# Fitting a minibinder to a TadE/TadG pilus protein

A phenylalanine juts from the first helix of the target, a TadE/TadG family type IV pilus assembly protein from Micrococcaceae. A 75-residue minibinder started out with all three of its helices against that ring. All structures and binding effects described here came from computer prediction, not from experiment.

Target sequence: MVLGIFEFGRAFNIQISLSEAAREAARYAAIHQSDSTYSVGDAQAAGVAAAPTVDLAPGDITITSSGTSPCNVEVNISYSTPWMTGFPGLVPGMPAELDISGTGVMRCGG

Starting binder: DKLFKFLKKFAKVWLKEVKEFPPDKADEAKELIDEILELLDELEEEEDDDEDEDEIEEKMRKIQKKHQKIPALVF

The ring belonged to target Phe8, with Phe12 one turn along and the more polar Gln15, Ser19 and Arg23 beyond. Each trial made replacements in the template, meaning the best binder so far.

## Around the target's Phe8

The first trial was F10M/L40F. Binder Phe10 had packed against target Glu7, Phe8, Trp83, Phe87 and neighbouring residues, and binder Leu40 against Phe8. The binder with both replacements was predicted to roughly match the template, which stayed. Its pose was too uncertain to interpret.

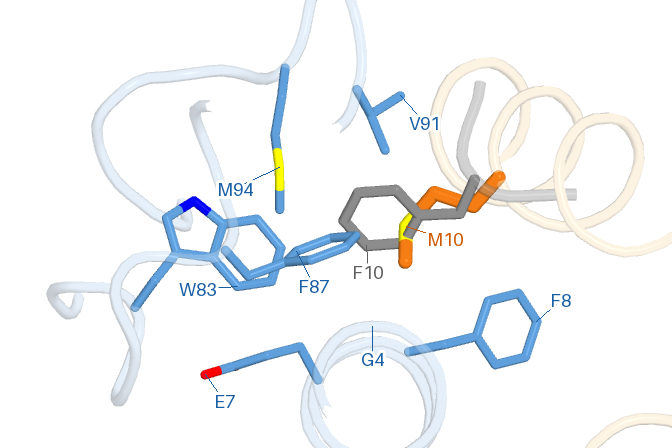
F10M near target Phe8, Trp83 and Phe87, with the old side chain gray, the new one orange and target residues blue. Here and below, any dashes link polar atoms that lie close in one sampled model; a bond that most other predictions lack is treated as absent in the text.

I63P replaced an isoleucine resting on target Phe8 and Phe12. If it went ahead, the template was expected to remain the better binder. No reliable pose emerged, but proline lacks a backbone NH and plausibly disturbed the binder's third helix.

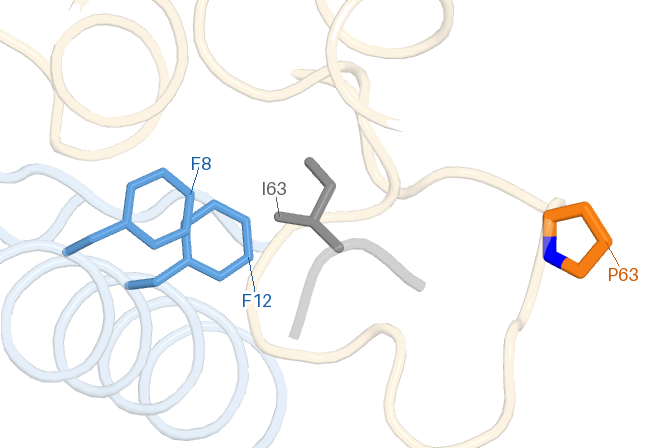
I63P laid onto the earlier pose, beside target Phe8 and Phe12.

F10M/M60K paired the Phe10 replacement with one at binder Met60, which lay on target Phe12 and Ile16. Grafting them on improved the predicted grip, and this became the template. Met10 occupied much the same pocket as Phe10. Lys60 kept the packing and added hydrogen bonds to target Gln15 and Ser19. Lysine's greasy stem and charged tip may suit this boundary between nonpolar and polar surface, though neither replacement was tested alone.

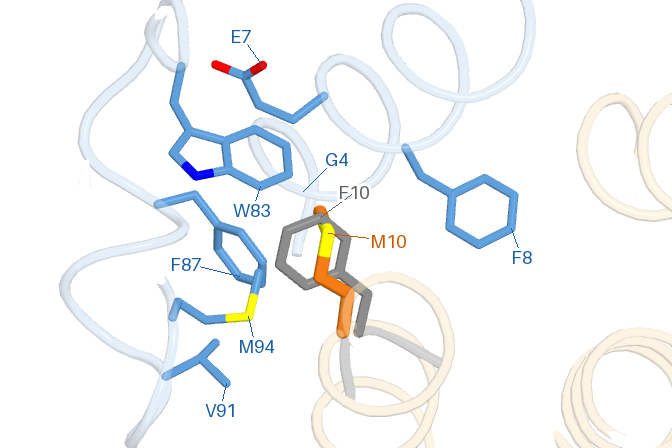
F10M among target Gly4, Glu7, Phe8, Trp83 and Phe87.

## The edges of the interface

Next came F6V/E53L/R61Y/P71A. Binder Phe6 had touched target Met94, Pro95 and Leu98, Glu53 had leaned on Arg23, Pro71 had grazed Ile5, and Arg61 had no steady partner. The resulting binder was predicted to outbind the template and succeeded it. Val6 met target Trp83 and Pro95, Ala71 still grazed Ile5, and Leu53 and Tyr61 made no lasting contact. The contacts offered no clear explanation, although removing a proline may have steadied the helix.

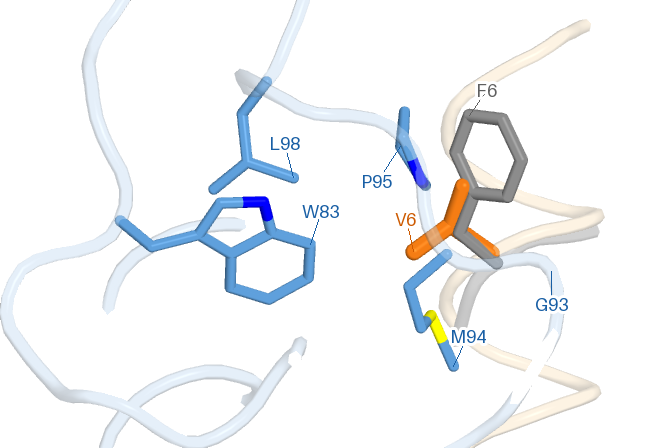
F6V beside target Trp83, Met94, Pro95 and Leu98.

E17I/E57L/K60M altered three charged binder residues. Glu17 had hydrogen-bonded to the backbone of target Met1, Glu57 had formed a salt bridge with Arg23, and Lys60 had bonded to Gln15 and Ser19. With these in place, the template was expected to be by far the better binder. Ile17 and Met60 still packed and Leu57 only brushed the target, but those polar links were all gone, a likely combined cost.

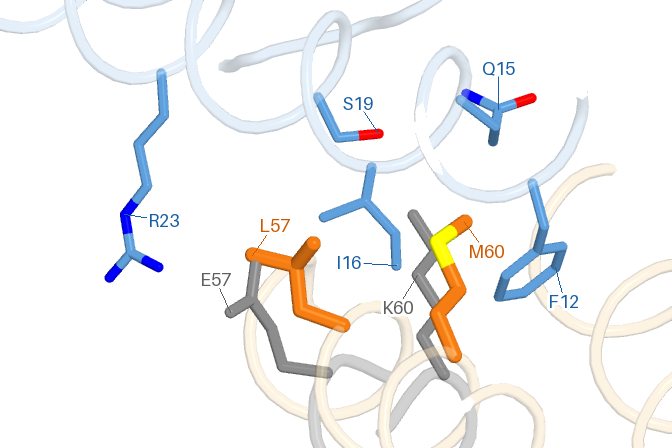
K60M and E57L near target Gln15, Ser19 and Arg23.

## The target's N-terminus

In W14M/E17I/V74A, the outgoing binder Trp14 had covered target Met1, Gly4, Ile5 and Phe8, Glu17 had held Met1, and Val74 had touched Met1 and Ile5. Grafting the set onto the template loosened its predicted grip. Met14 reached only Ile5 and Phe8, Ile17 could not hydrogen-bond, and Ala74 made only faint contact, suggesting that this end was left underpacked.

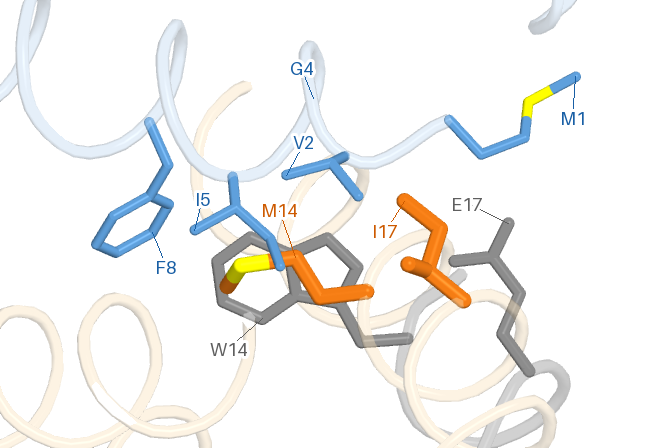
W14M and E17I near target Met1, Gly4, Ile5 and Phe8.

L7V/W14M/A71M again replaced Trp14, along with binder Leu7, which sat on target Phe8 and Phe12, and Ala71, which skimmed Ile5. This binder was predicted to underperform the template. Met71 settled on Ile5, but Val7 fell short of Phe12 and Met14 missed Met1. Smaller side chains on the first helix may have cost more than Met71 supplied.

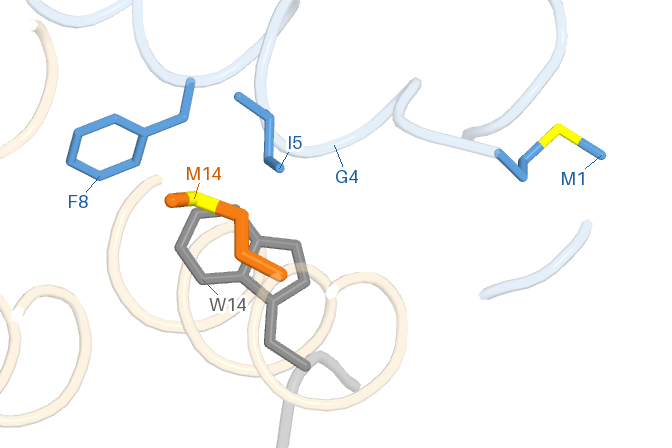
W14M against target Gly4, Ile5 and Phe8, with Met1 nearby.

W14M/E17I changed only the binder's tryptophan and glutamate beside target Met1. If adopted, the pair was expected to leave the template the stronger binder. Met14 reached all of tryptophan's partners this time, while Ile17 again lacked the backbone bond. A thin, flexible chain probably covered this patch less well than a broad ring, though the lost bond could also have mattered.

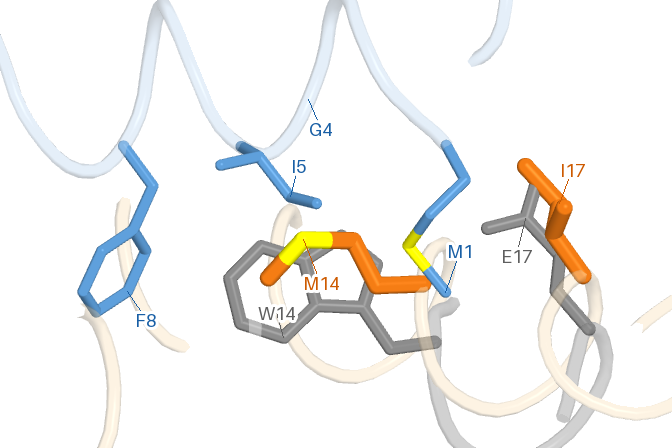
W14M and E17I around target Met1, Gly4, Ile5 and Phe8.

## The paired phenylalanines and their surroundings

I36M changed a single residue on the binder's second helix, an isoleucine touching target Phe8. Grafting it on tightened the modelled grip, and it was carried forward. Met36 had the same partner, so the gain may have come from an unbranched chain fitting the ring more closely.

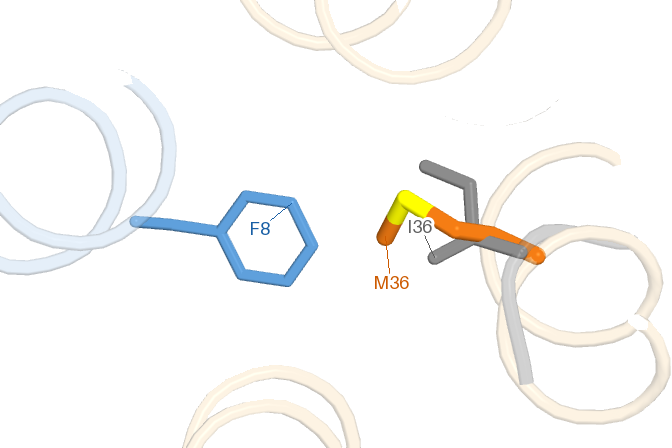
I36M next to target Phe8.

L40F/Q64R followed. Binder Leu40 had touched target Phe8, while Gln64 had packed on Phe12 and Ile16 and hydrogen-bonded to Asn13. The binder with this pair was predicted to bind less well than the template. Yet Phe40 reached both phenylalanines and Arg64 kept glutamine's contacts, leaving the decline unexplained.

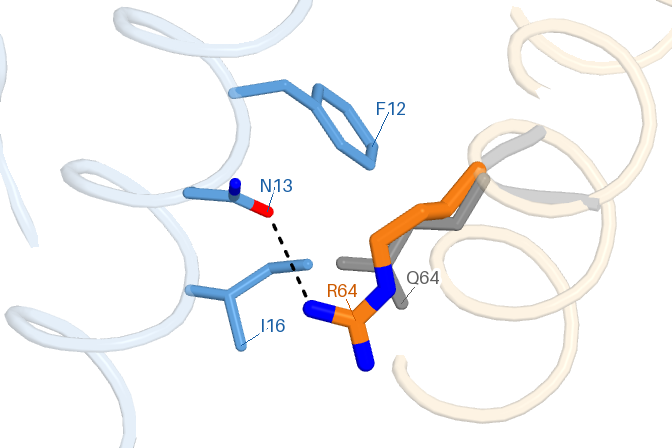
Q64R beside target Phe12, Asn13 and Ile16.

V6N/A11L replaced binder Val6, which lay on target Trp83 and Pro95, and binder Ala11, which had no steady contact. Were it to go ahead, the template was expected to bind better. Asn6 traded Trp83 for Met94, and Leu11 reached Phe8 while binder Leu40 lost it. A polar amide on a greasy patch, or crowding at the ring, could have been responsible.

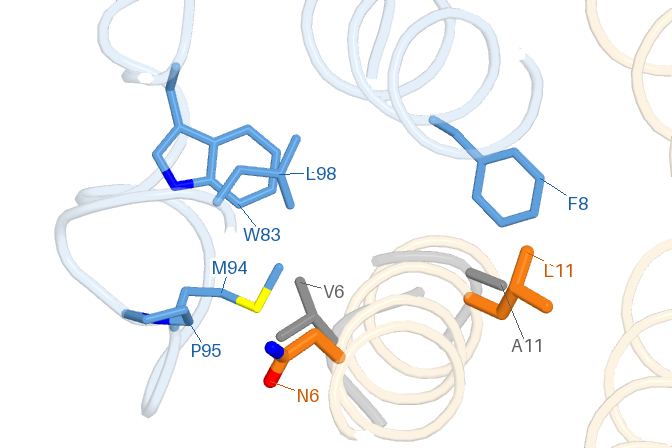
V6N and A11L near target Phe8, Trp83, Met94 and Pro95.

In D1S/Q64R/I70V, binder Asp1 had brushed target Ser101, Gln64 had spanned Phe12, Asn13 and Ile16, and Ile70 had grazed Met1 and Ile5. Grafting these on strengthened the predicted grip, giving a new template. Ser1 had no steady partner, Val70 stayed marginal, and Arg64 packed without the Asn13 bond. Nothing in those contacts accounted for the gain.

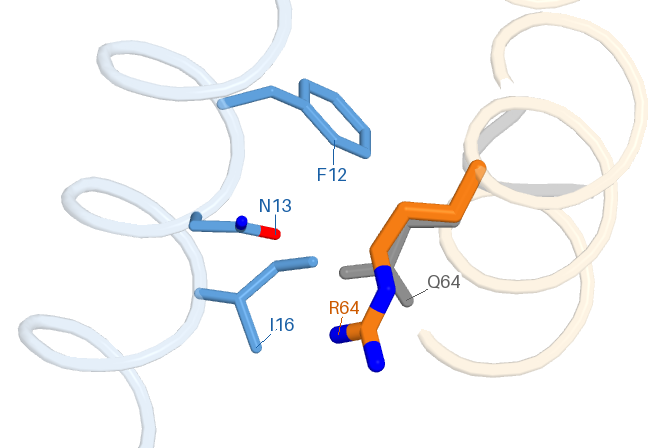
Q64R with target Phe12, Asn13 and Ile16.

L40R/I63E put charges in place of binder Leu40, which touched target Phe8, and Ile63, which touched Phe8 and Phe12. This binder was predicted to fall far below the template and had no trustworthy pose. Burying charges against the rings, and between the binder's own helices, was probably costly.

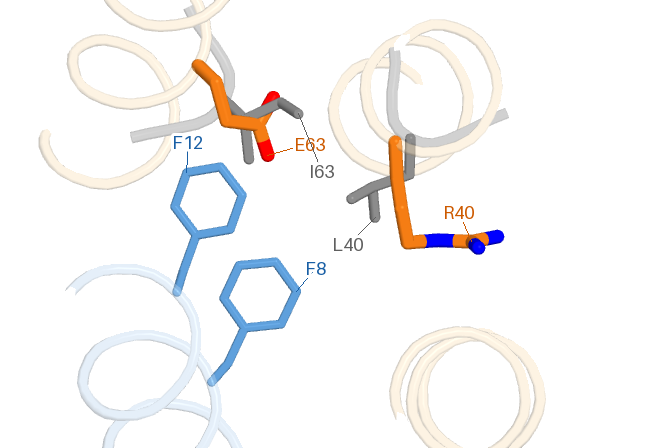
I63E and L40R laid onto the earlier pose, near target Phe8 and Phe12.

L40F was then tried alone, replacing the leucine against target Phe8. If it went ahead, the template was expected to be about matched, and Leu40 stayed. Phe40 added contact with Phe12, showing that extra contact need not improve a prediction.

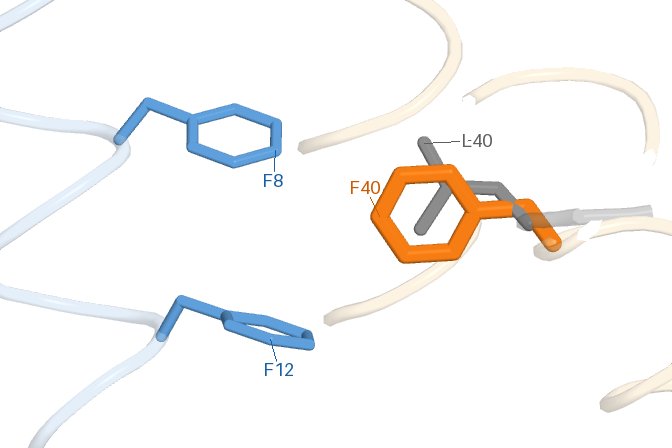
L40F facing target Phe8 and Phe12.

## The polar flank and the target's loop

K60M/R64Q/V70I restored three starting residues. Binder Lys60 had bonded to target Gln15 and Ser19, Arg64 had packed on Phe12 and Ile16, and Val70 had skimmed Met1 and Ile5. Grafting them back weakened the predicted grip. Gln64 regained the Asn13 bond but lost Ile16, and Ile70 remained marginal. Met60 packed without lysine's hydrogen bonds, a plausible contributor.

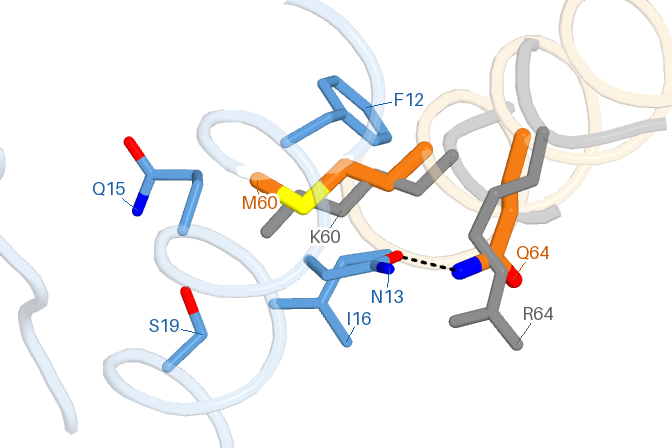
K60M and R64Q along target Phe12, Asn13, Gln15, Ile16 and Ser19.

In K9R/D24K/E57M, binder Lys9 had packed on target Met94 and bonded to the Gly93 backbone, Asp24 had no steady contact, and Glu57 had paired with Arg23. The new binder was predicted to outbind the template and took its place. Arg9 kept Met94 and bonded to the Pro92 backbone, Lys24 found no partner, and Met57 packed on Ser19. Binder Asp54 now formed a salt bridge with Arg23, perhaps making Glu57 dispensable.

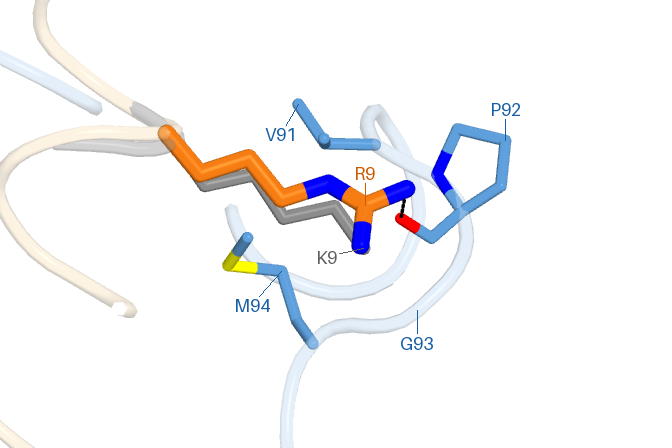
K9R beside target Val91, Pro92, Gly93 and Met94.

F4G/K60M/H67M replaced binder Phe4, which lay on target Gln15, Lys60, bonded to Gln15 and Ser19, and His67, which packed on Ile5 and Phe8 and bonded to the Ile5 backbone. If these went ahead, the template was expected to bind far better. Glycine lost the contact and may have loosened the helix, while both methionines kept the packing but lost the hydrogen bonds, probably adding to the damage.

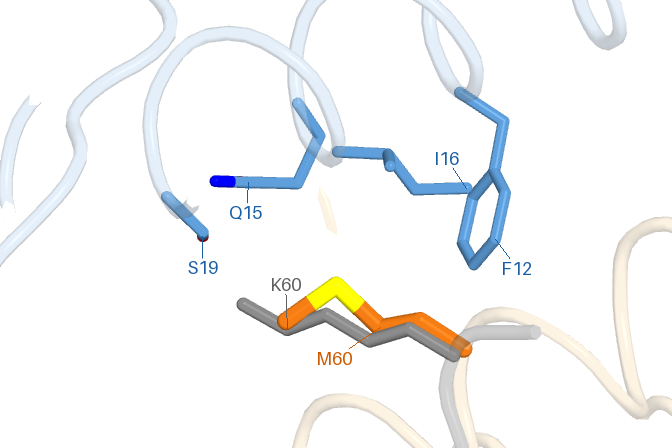
K60M beside target Phe12, Gln15, Ile16 and Ser19.

## What the target asks of a binder

The best design was the template formed by K9R/D24K/E57M, with a confidently modelled interface and far better predicted binding than the start.

Final binder: SKLFKVLKRMAKVWLKEVKEFPPKKADEAKELIDEMLELLDELEEEEDDDEDLDEIMEKKYKIRKKHQKVAALVF

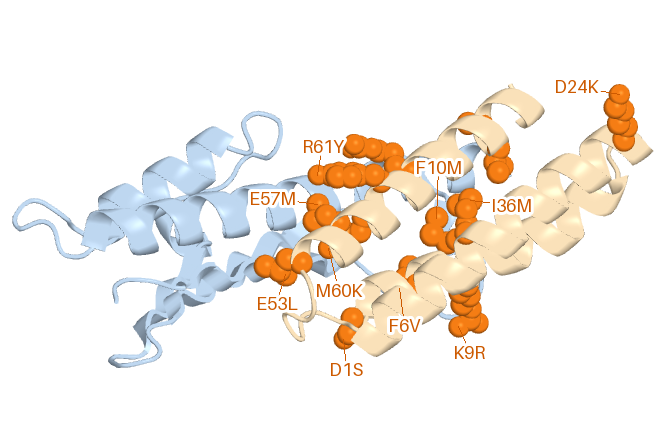
The final complex, with the target pale blue, the binder pale orange and side chains that differ from the start as orange spheres.

The predictions favored a nonpolar cradle for target Phe8 and Phe12, built from binder Leu7, Met10, Met36, Leu40 and Ile63. Only Met36 had an isolated benefit, and phenylalanine at 40 offered no advantage. Toward the target's N-terminus, they favored keeping the broad Trp14, with Glu17 and His67 able to bond to backbone. A small nonpolar Val6 and a long, polar-tipped Arg9 lined the target's loop.

On the polar flank, the favored designs had Lys60 reaching target Gln15 and Ser19, Arg64 lying across Phe12 and Ile16, and an acidic partner for Arg23. Every return to methionine at 60 was predicted to bind worse, although always alongside other replacements. The predictions argued against proline or buried charges in the cradle, smaller side chains at 7 and 14, and exchanging several hydrogen-bonding residues for purely greasy ones.